Mutations in a minibinder against adenine phosphoribosyltransferase

The binder covered a surface of adenine phosphoribosyltransferase formed mostly by strands and loops, where tyrosines lay among charged and polar side chains. All structures and outcomes described here were model predictions, and none was measured experimentally.

Target sequence: MLEKLKKLWETSPVVMKGHYRYVVHPITDGIPYIEPELLEDIVEKIMEVADLNVDYIVTPEAMGIPIATLLSYKTKIPLNVVRKKEYKLKGELRVYQKTGYAECKMYVNGLKKGDRVLIVDDIVSTGGTLLGMIKVLKKAGIKIADVITVFERGEGKKRIEKKTDFKIKTLLRVKDR

Starting binder sequence: QKKMDSDELIEYGDLLAEIARKTGDWKEALRLMMEAEKNSKSREGAYIVIEFAQNNDLEEYLQ

Modelled complex:
């Protein structure tokens, strides 16, 4: 499994976003496709190493969803998706909210104080999304049992671990191309 | 030298976004972010700028 992920990262196409290089990978982008056997191998590894004593698997859209969906199906643990869309439901949590300024990138609905969650995502890079989710869920009294991503790129994992008491599990550290 | 590391670049981007939300000048925010990255010592700076642009719907201005 890990050798295939590593080879896919090394051979995936690079596109230019202006003059910045961006790797287009099957797991992080869904392009050209996600092989079912690879997805199953990833989820089996997550089941092996993650704390599954939780009420919900929580994942941010978009590319955490394929991984978290198969994990939910195999474990029979319900899936909760953090959305970029505001629904204005009672108890809605705002990710990236700052004191005195109403900035929000993502929204959490359907969780309550005392719920235990496993956070799953495809990659931790700069760590901004994941750090914001950890902060808002903790403030809401939600118990974060574990946090796991498939890839680690850059310093986001270290940044989160420095700013919080949480350790981030990752399956593979990848190099910039 | 006054080169930003990764954490400083991220914090600077957050400040630029906060200012741009008040002023509406998102092109200037992205220009300053790209300039700061170019002069930074951040090895992950490219992804920091890409995420800044994505998070603020500015990818079209990366050209």
């Amino acid at each position: 499994m890990l050798e295939k992920l590593k080879k896919l990262w090394e051979t995936s196409p690079v596109v230019m976003k202006g003059h910045y290089r961006y790797v287009v990978h099957p797991i992080t982008d869904g392009i050209p496709y996600i092989e079912p056997e690879l997805l199953e191998d990833i989820v089996e590894k997550i089941m092996e190493v993650a704390d599954l004593n939780v009420d919900y698997i929580v994942t941010p859209e978009a590319m955490g969803i394929p991984i978290a969906t198969l994990l939910s199906y195999k474990t029979k643990i319900p899936l909760n998706v953090v959305r970029k869309k505001e629904y204005k439901l009672k108890g809605e949590l705002r990710v990236y909210q700052k004191t005195g300024y109403a900035e929000c990138k993502m929204y959490v609905n359907g969780l309550k104080k005392g719920d235990r969650v496993l956070i799953v995502d495809d990659i931790v890079s700069t760590g901004g999304t994941l750090l914001g989710m950890i902060k808002v869920l903790k403030k809401a009294g939600i118990k974060i049992a574990d946090v796991i991503t498939v890839f680690e790129r850059g310093e986001g994992k270290k940044r989160i671990e420095k700013k919080t008491d949480f350790k981030i599990k990752t399956l593979l550290r990848v190099k910039d191309r | 030298q006054k080169k930003m590391d990764s954490d400083e670049l991220i914090e600077y981007g957050d400040l630029l976004a906060e200012i741009a939300r008040k002023t509406g000048d998102w092109k200037e925010a992205l220009r300053l972010m790209m300039e700061a990255e170019k002069n930074s010592k951040s090895r992950e700076g490219a992804y920091i700028v890409i995420e800044f642009a994505q998070n603020n719907d500015l990818e079209e201005y990366l050209q």

The 63-residue binder initially met the target mainly through helices 1 and 3 and the loops flanking helix 3. Each design was made from, and compared with, the best design so far, called the template.

Design 1. For the N55W+N56D variant, binding to the target probably deteriorated. Both asparagines, in helix 3, had hydrogen-bonded to target K105, N55 through its backbone. The variant could not be placed reliably on the target. A bulky tryptophan may have crowded the lysine, but the two mutations were not separated.

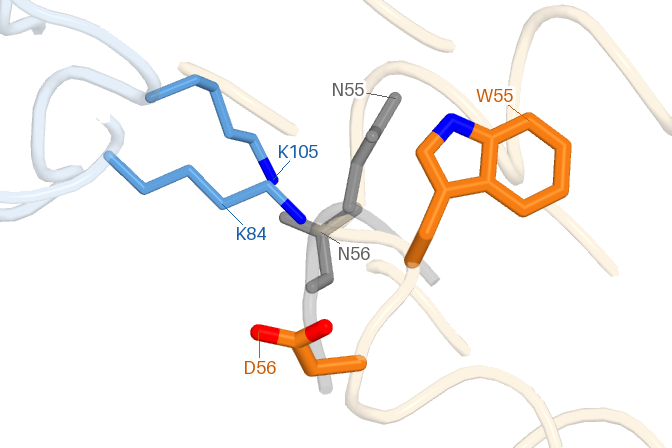
N55W+N56D beside target K84 and K105, with old side chains in gray, new ones in orange and target residues in blue. The close-ups each come from a single predicted structure, whose polar contacts are dashed; only those that persist from model to model count as bonds in the text.

Design 2. With E44N+I48Y, the predicted hold on the target was looser. Binder E44, in the loop before helix 3, had formed a salt bridge with target R159 and a hydrogen bond to the backbone of target E155, while binder I48 lay against target T126. No dependable binding mode emerged. Either the lost charge or the larger ring could have been responsible.

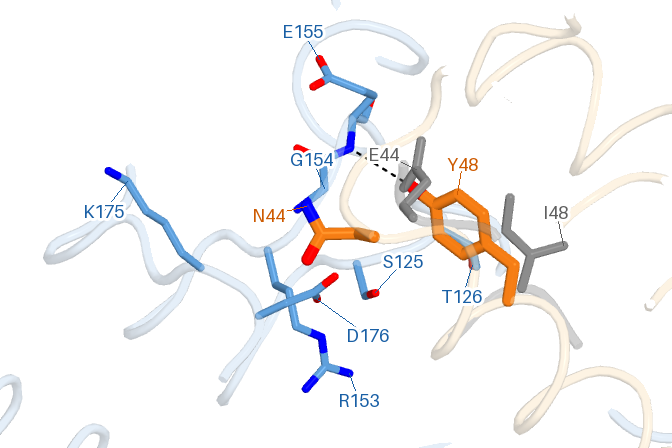
E44N+I48Y near target T126, R153, G154 and E155.

Design 3. The binder carrying E18A+R43K matched the template in predicted binding and was not adopted. In helix 1, alanine gave up the hydrogen bond from E18 to target Y101 but still touched the ring, as binder L15 now did too. Loop position 43 only grazed target D176 with either side chain. The hydrogen bond therefore appeared dispensable.

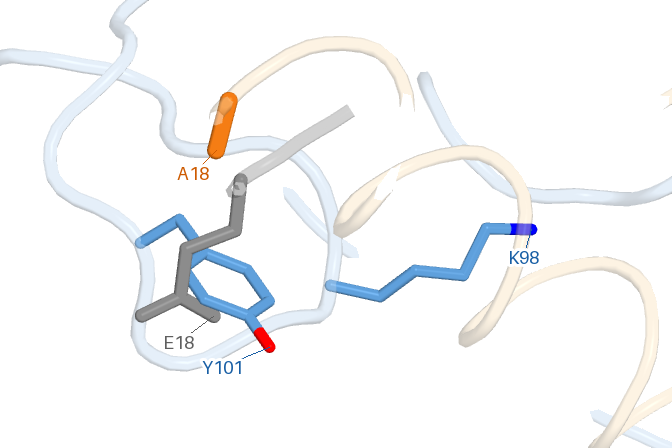
E18A with target K98 and Y101.

Design 4. For V49D+Q54N, binding probably weakened. In helix 3, V49 had rested against target Y20, whereas Q54 scarcely reached target K17. The variant's position on the target was uncertain. Placing a carboxylate against an aromatic ring was a plausible cost, although V49D was not tested alone.

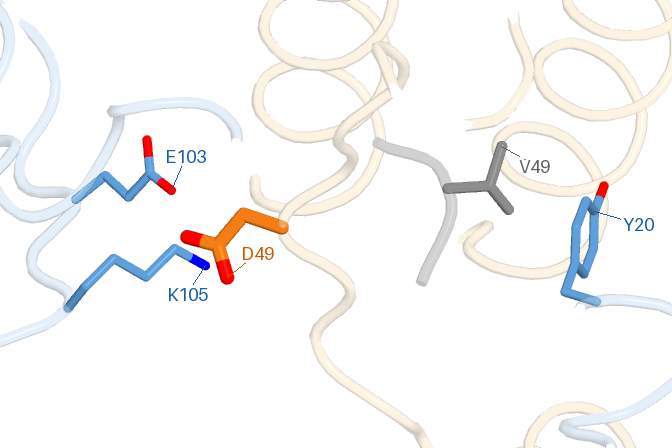
V49D, laid onto the earlier design's pose, with target Y20, E103 and K105.

Design 5. The effect of N55Q+L62E was a looser predicted hold. Binder N55 had contacted target K105, and L62, in the terminal loop, had lain against target K17 and Y20. The model found no reliable arrangement for the complex. Glutamate may have been a poor substitute for leucine's nonpolar contact, though the longer glutamine could also have contributed.

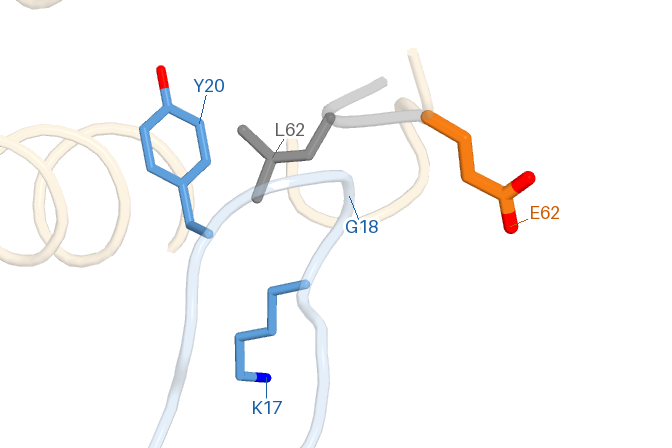
L62E, laid onto the earlier design's pose, with target K17, G18 and Y20.

Design 6. Carrying I50Y, the binder outperformed the template in predicted binding. The helix 3 tyrosine touched the same target residues as isoleucine had, K17, Y20 and Y22, and its broad ring presumably fitted this aromatic patch better. The binder also shifted: its A46 reached target H19, and its Y47 reached target Y20 and S125. Helix 1 lost some packing against target Y101, E103 and R159. This design became the template.

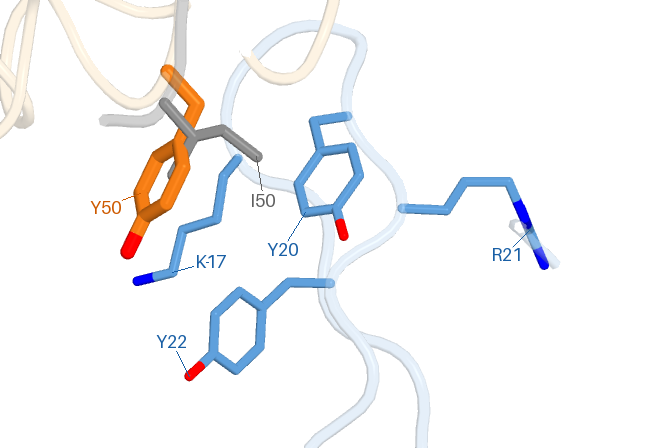
I50Y with target K17, Y20, R21 and Y22.

Design 7. For E44L+L62V, binding probably deteriorated sharply. Binder E44 had retained its salt bridge with target R159 and its hydrogen bond to the backbone of target E155, and a leucine side chain could supply neither. Valine shortened the binder residue lying against target K17 and G18. No trustworthy pose was obtained, and the loss could not be assigned to one mutation.

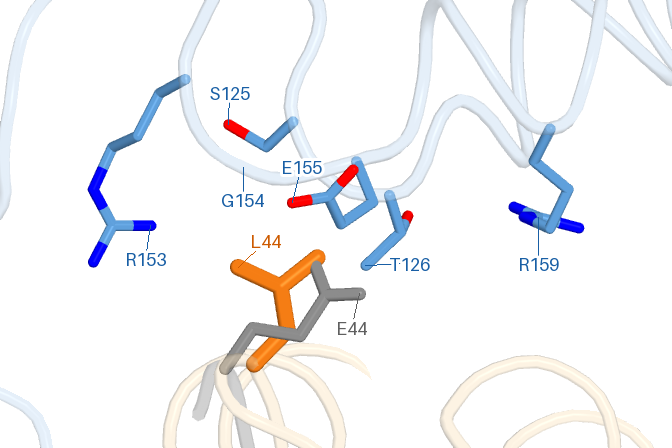
E44L near target R153, G154, E155 and R159.

Design 8. E44D+N56R gave a tighter predicted hold. The shorter acid at binder position 44 paired with target R153 instead of R159, and it traded an unfavorable approach to target E155 for one to D176. Binder position 56 went from brushing target K105 to brushing target T99. The new salt bridge may have suited the loop better, but neither mutation was isolated. Both were carried into the new template.

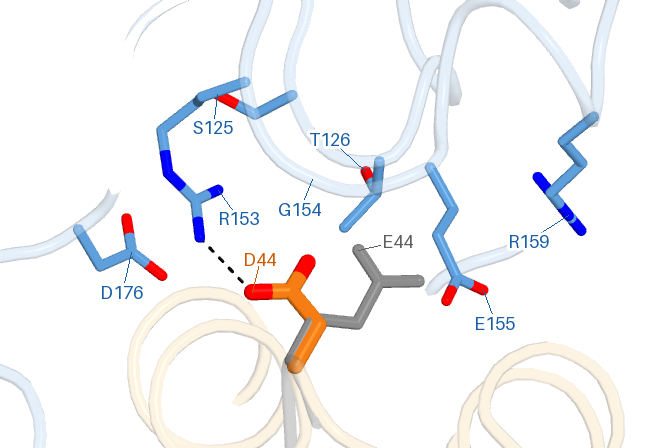
E44D among target R153, E155, R159 and D176.

Design 9. The M4L variant fell far below the template in predicted binding. Neither side chain at this loop position touched the target consistently. Elsewhere, binder R56 approached the like-charged target K105, and binder I10 and D14 lost contact with target T126 and K98, respectively. The effect seemed indirect, and the contacts did not explain its size.

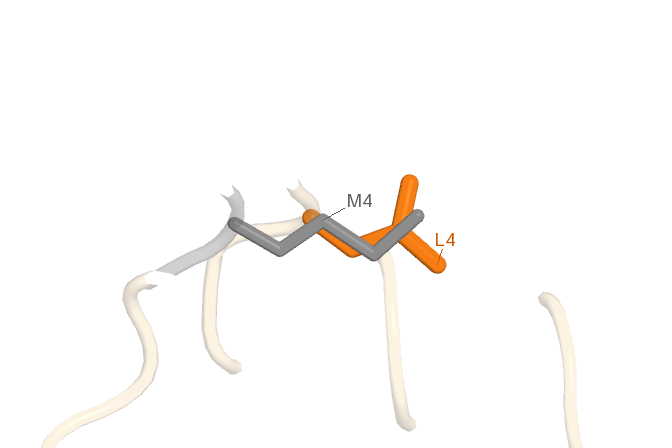
M4L, with no target residue close enough to be drawn.

Design 10. For Q54E+D57G, binding probably persisted about unchanged, and the template was kept. Neither position, one in helix 3 and one in the following loop, made lasting target contact before or after. The salt bridge between binder E59 and target K17 disappeared at no evident net cost.

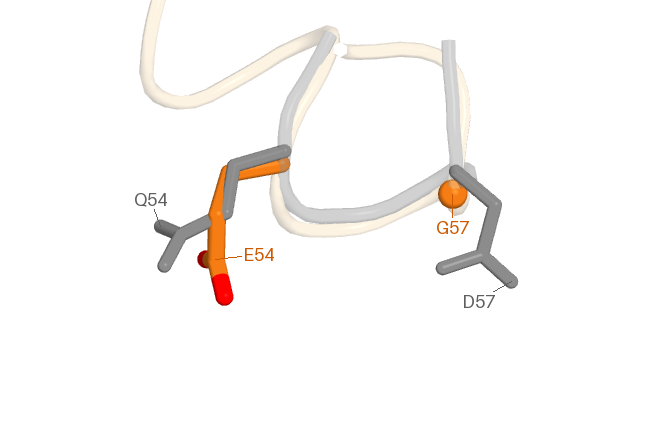
Q54E+D57G, with no target residue close enough to be drawn.

Design 11. With Q54E+N55P, the predicted hold was much looser. Binder Q54 had made no regular target contact, but the backbone of N55 had hydrogen-bonded to target K105. The variant had no well-defined placement. Proline may have distorted this end of helix 3, although the glutamate's share was unknown.

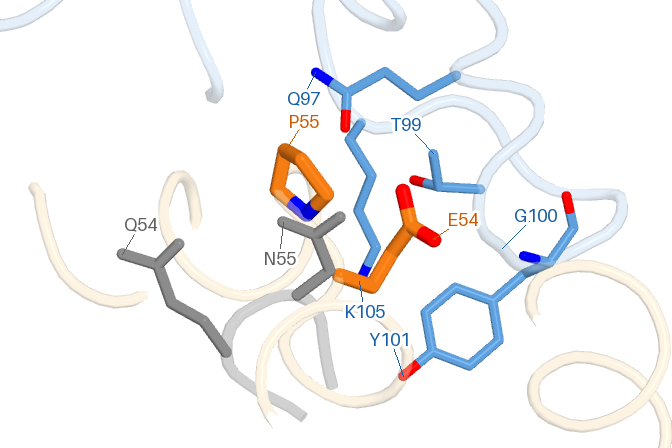
Q54E+N55P, laid onto the earlier design's pose, near target Q97, T99, Y101 and K105.

Design 12. Carrying N55P alone, the binder underperformed the template in predicted binding. The backbone hydrogen bond to target K105 vanished, and proline made no lasting contact in its place. This was consistent with a need for regular helical geometry here. The decline was smaller than with Q54E included.

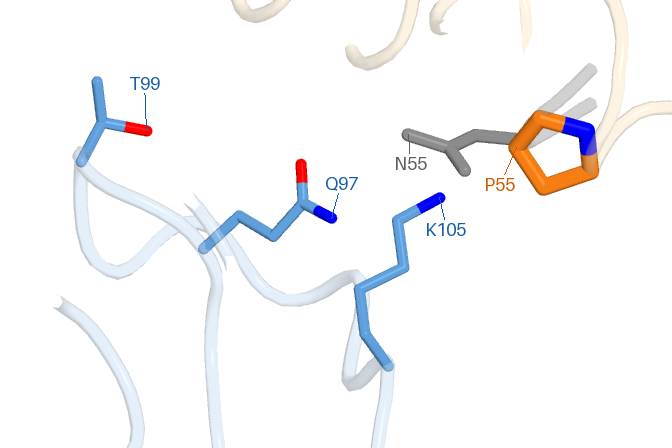
N55P with target Q97, T99 and K105.

Design 13. For D7K+Y47E, binding probably deteriorated greatly. The charge reversal in helix 1 removed the salt bridge from binder D7 to target R159. In helix 3, Y47 had lain against target Y20, S125, T126 and R153; glutamate hydrogen-bonded to the first two but no longer touched R153. The binder shifted, and its D44 switched from target R153 to R159, close to the like-charged E155. The new hydrogen bonds apparently did not offset the combined losses.

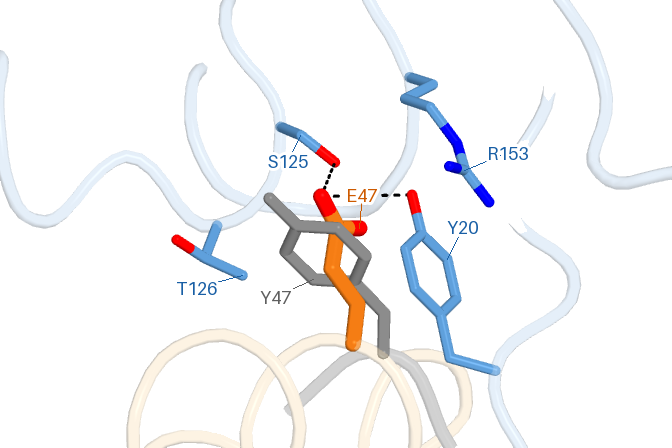
Y47E with target Y20, S125, T126 and R153.

Design 14. Q54E alone produced a much looser predicted hold. Binder position 54 still made no consistent target contact, yet the binder moved, parting its D44 from target R153 and its I10 from target T126, while forming other contacts. Because Q54E had been tolerated alongside D57G, added negative charge near binder D57 was a possible cause, but the contacts did not establish this.

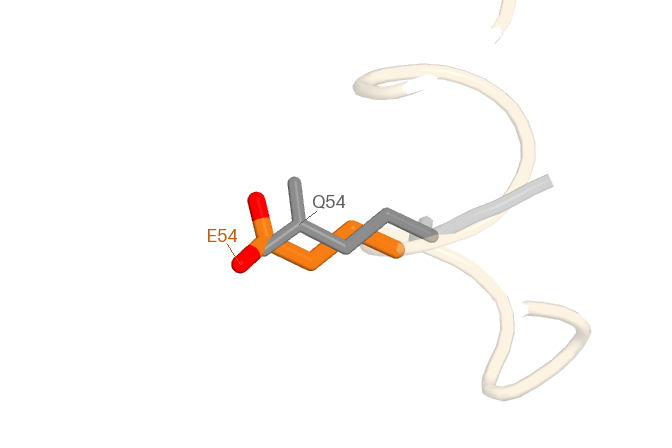
Q54E, with no target residue close enough to be drawn.

Design 15. The binder carrying I10Y+Y47Q trailed the template in predicted binding. In helix 1, Y10 kept contact with target R159, reached target K98 and T99, and hydrogen-bonded to target T126. Binder Q47 hydrogen-bonded to target S125 but lost contact with R153, and the salt bridge from binder D44 to R153 was lost too. As in design 13, the result suggested that polar contacts could not replace the ring at position 47, although a second mutation was again present.

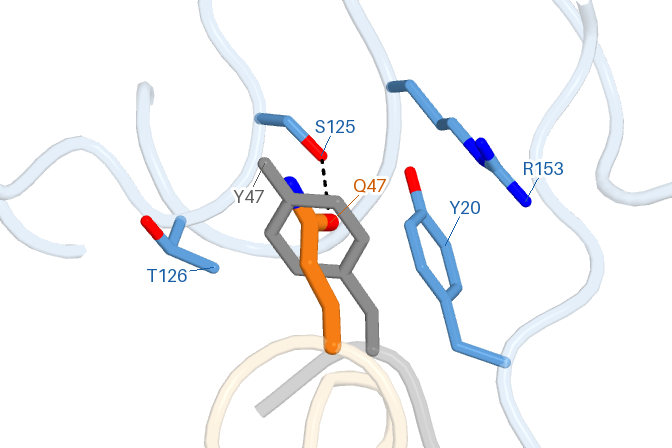
Y47Q with target Y20, S125, T126 and R153.

Design 16. For M34E+R43K, binding probably improved, and the design became the template. Position 34, in helix 2, had no persistent target contact with either side chain, and lysine at binder position 43 lost the arginine's marginal contact with target E155. These contacts did not account for the gain. R43K had brought no net benefit in design 3, but the different background prevented crediting M34E alone.

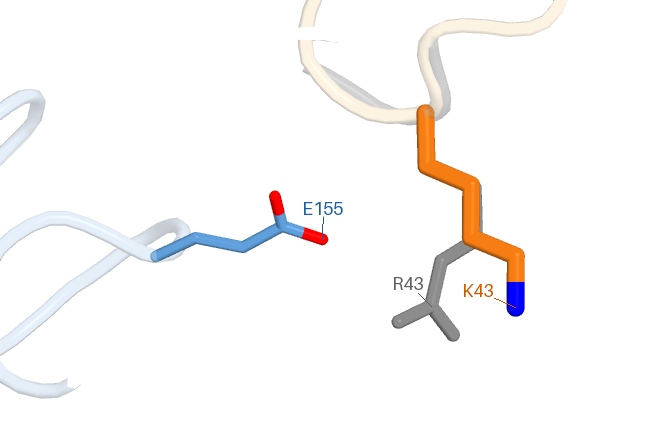
R43K near target E155.

The best design overall was design 16, which carried M34E+R43K+E44D+I50Y+N56R. Its interface was modelled with confidence, and it was predicted to bind far better than the starting design.

Final binder sequence: QKKMDSDELIEYGDLLAEIARKTGDWKEALRLMEEAEKNSKSKDGAYIVYEFAQNRDLEEYLQ

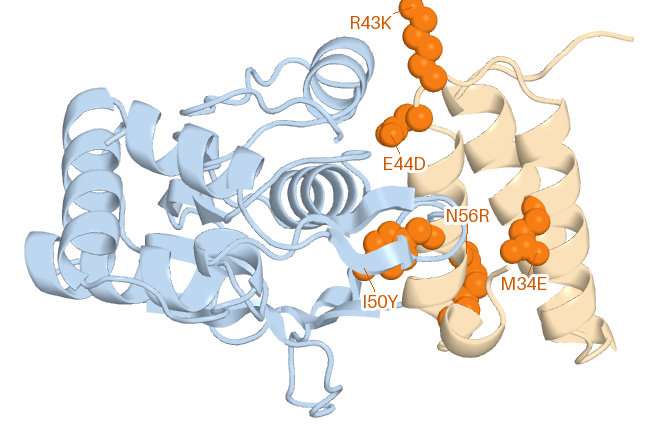
The final complex, with the target in pale blue, the binder in pale orange and side chains that differ from the start as orange spheres.

The predictions favored an aromatic center on helix 3, with binder Y50 against target K17, Y20 and Y22, and binder Y47 spanning target Y20, S125, T126 and R153. Only the benefit of Y50 was shown by a single mutation. Nonpolar side chains flanked this center: binder A46 on target H19 and Y20, L62 on target K17 and G18, and I10 on target R159.

Around these, the favored design matched the target's charges. Binder D7, D44 and E59 paired with target R159, R153 and K17, respectively, and binder R56 paired with target E103. Binder S6 and E51 hydrogen-bonded to target E155 and T126, and binder N55 lay against target K105.

The predictions argued against N55P, M4L and unaccompanied Q54E, the last two despite their lack of direct contact. Less certainly, because the mutations came in pairs, they disfavored removing the acid at binder position 7 or 44, replacing the ring at 47 with a polar side chain, enlarging 48 or 55, and putting an acid at 49 or 62.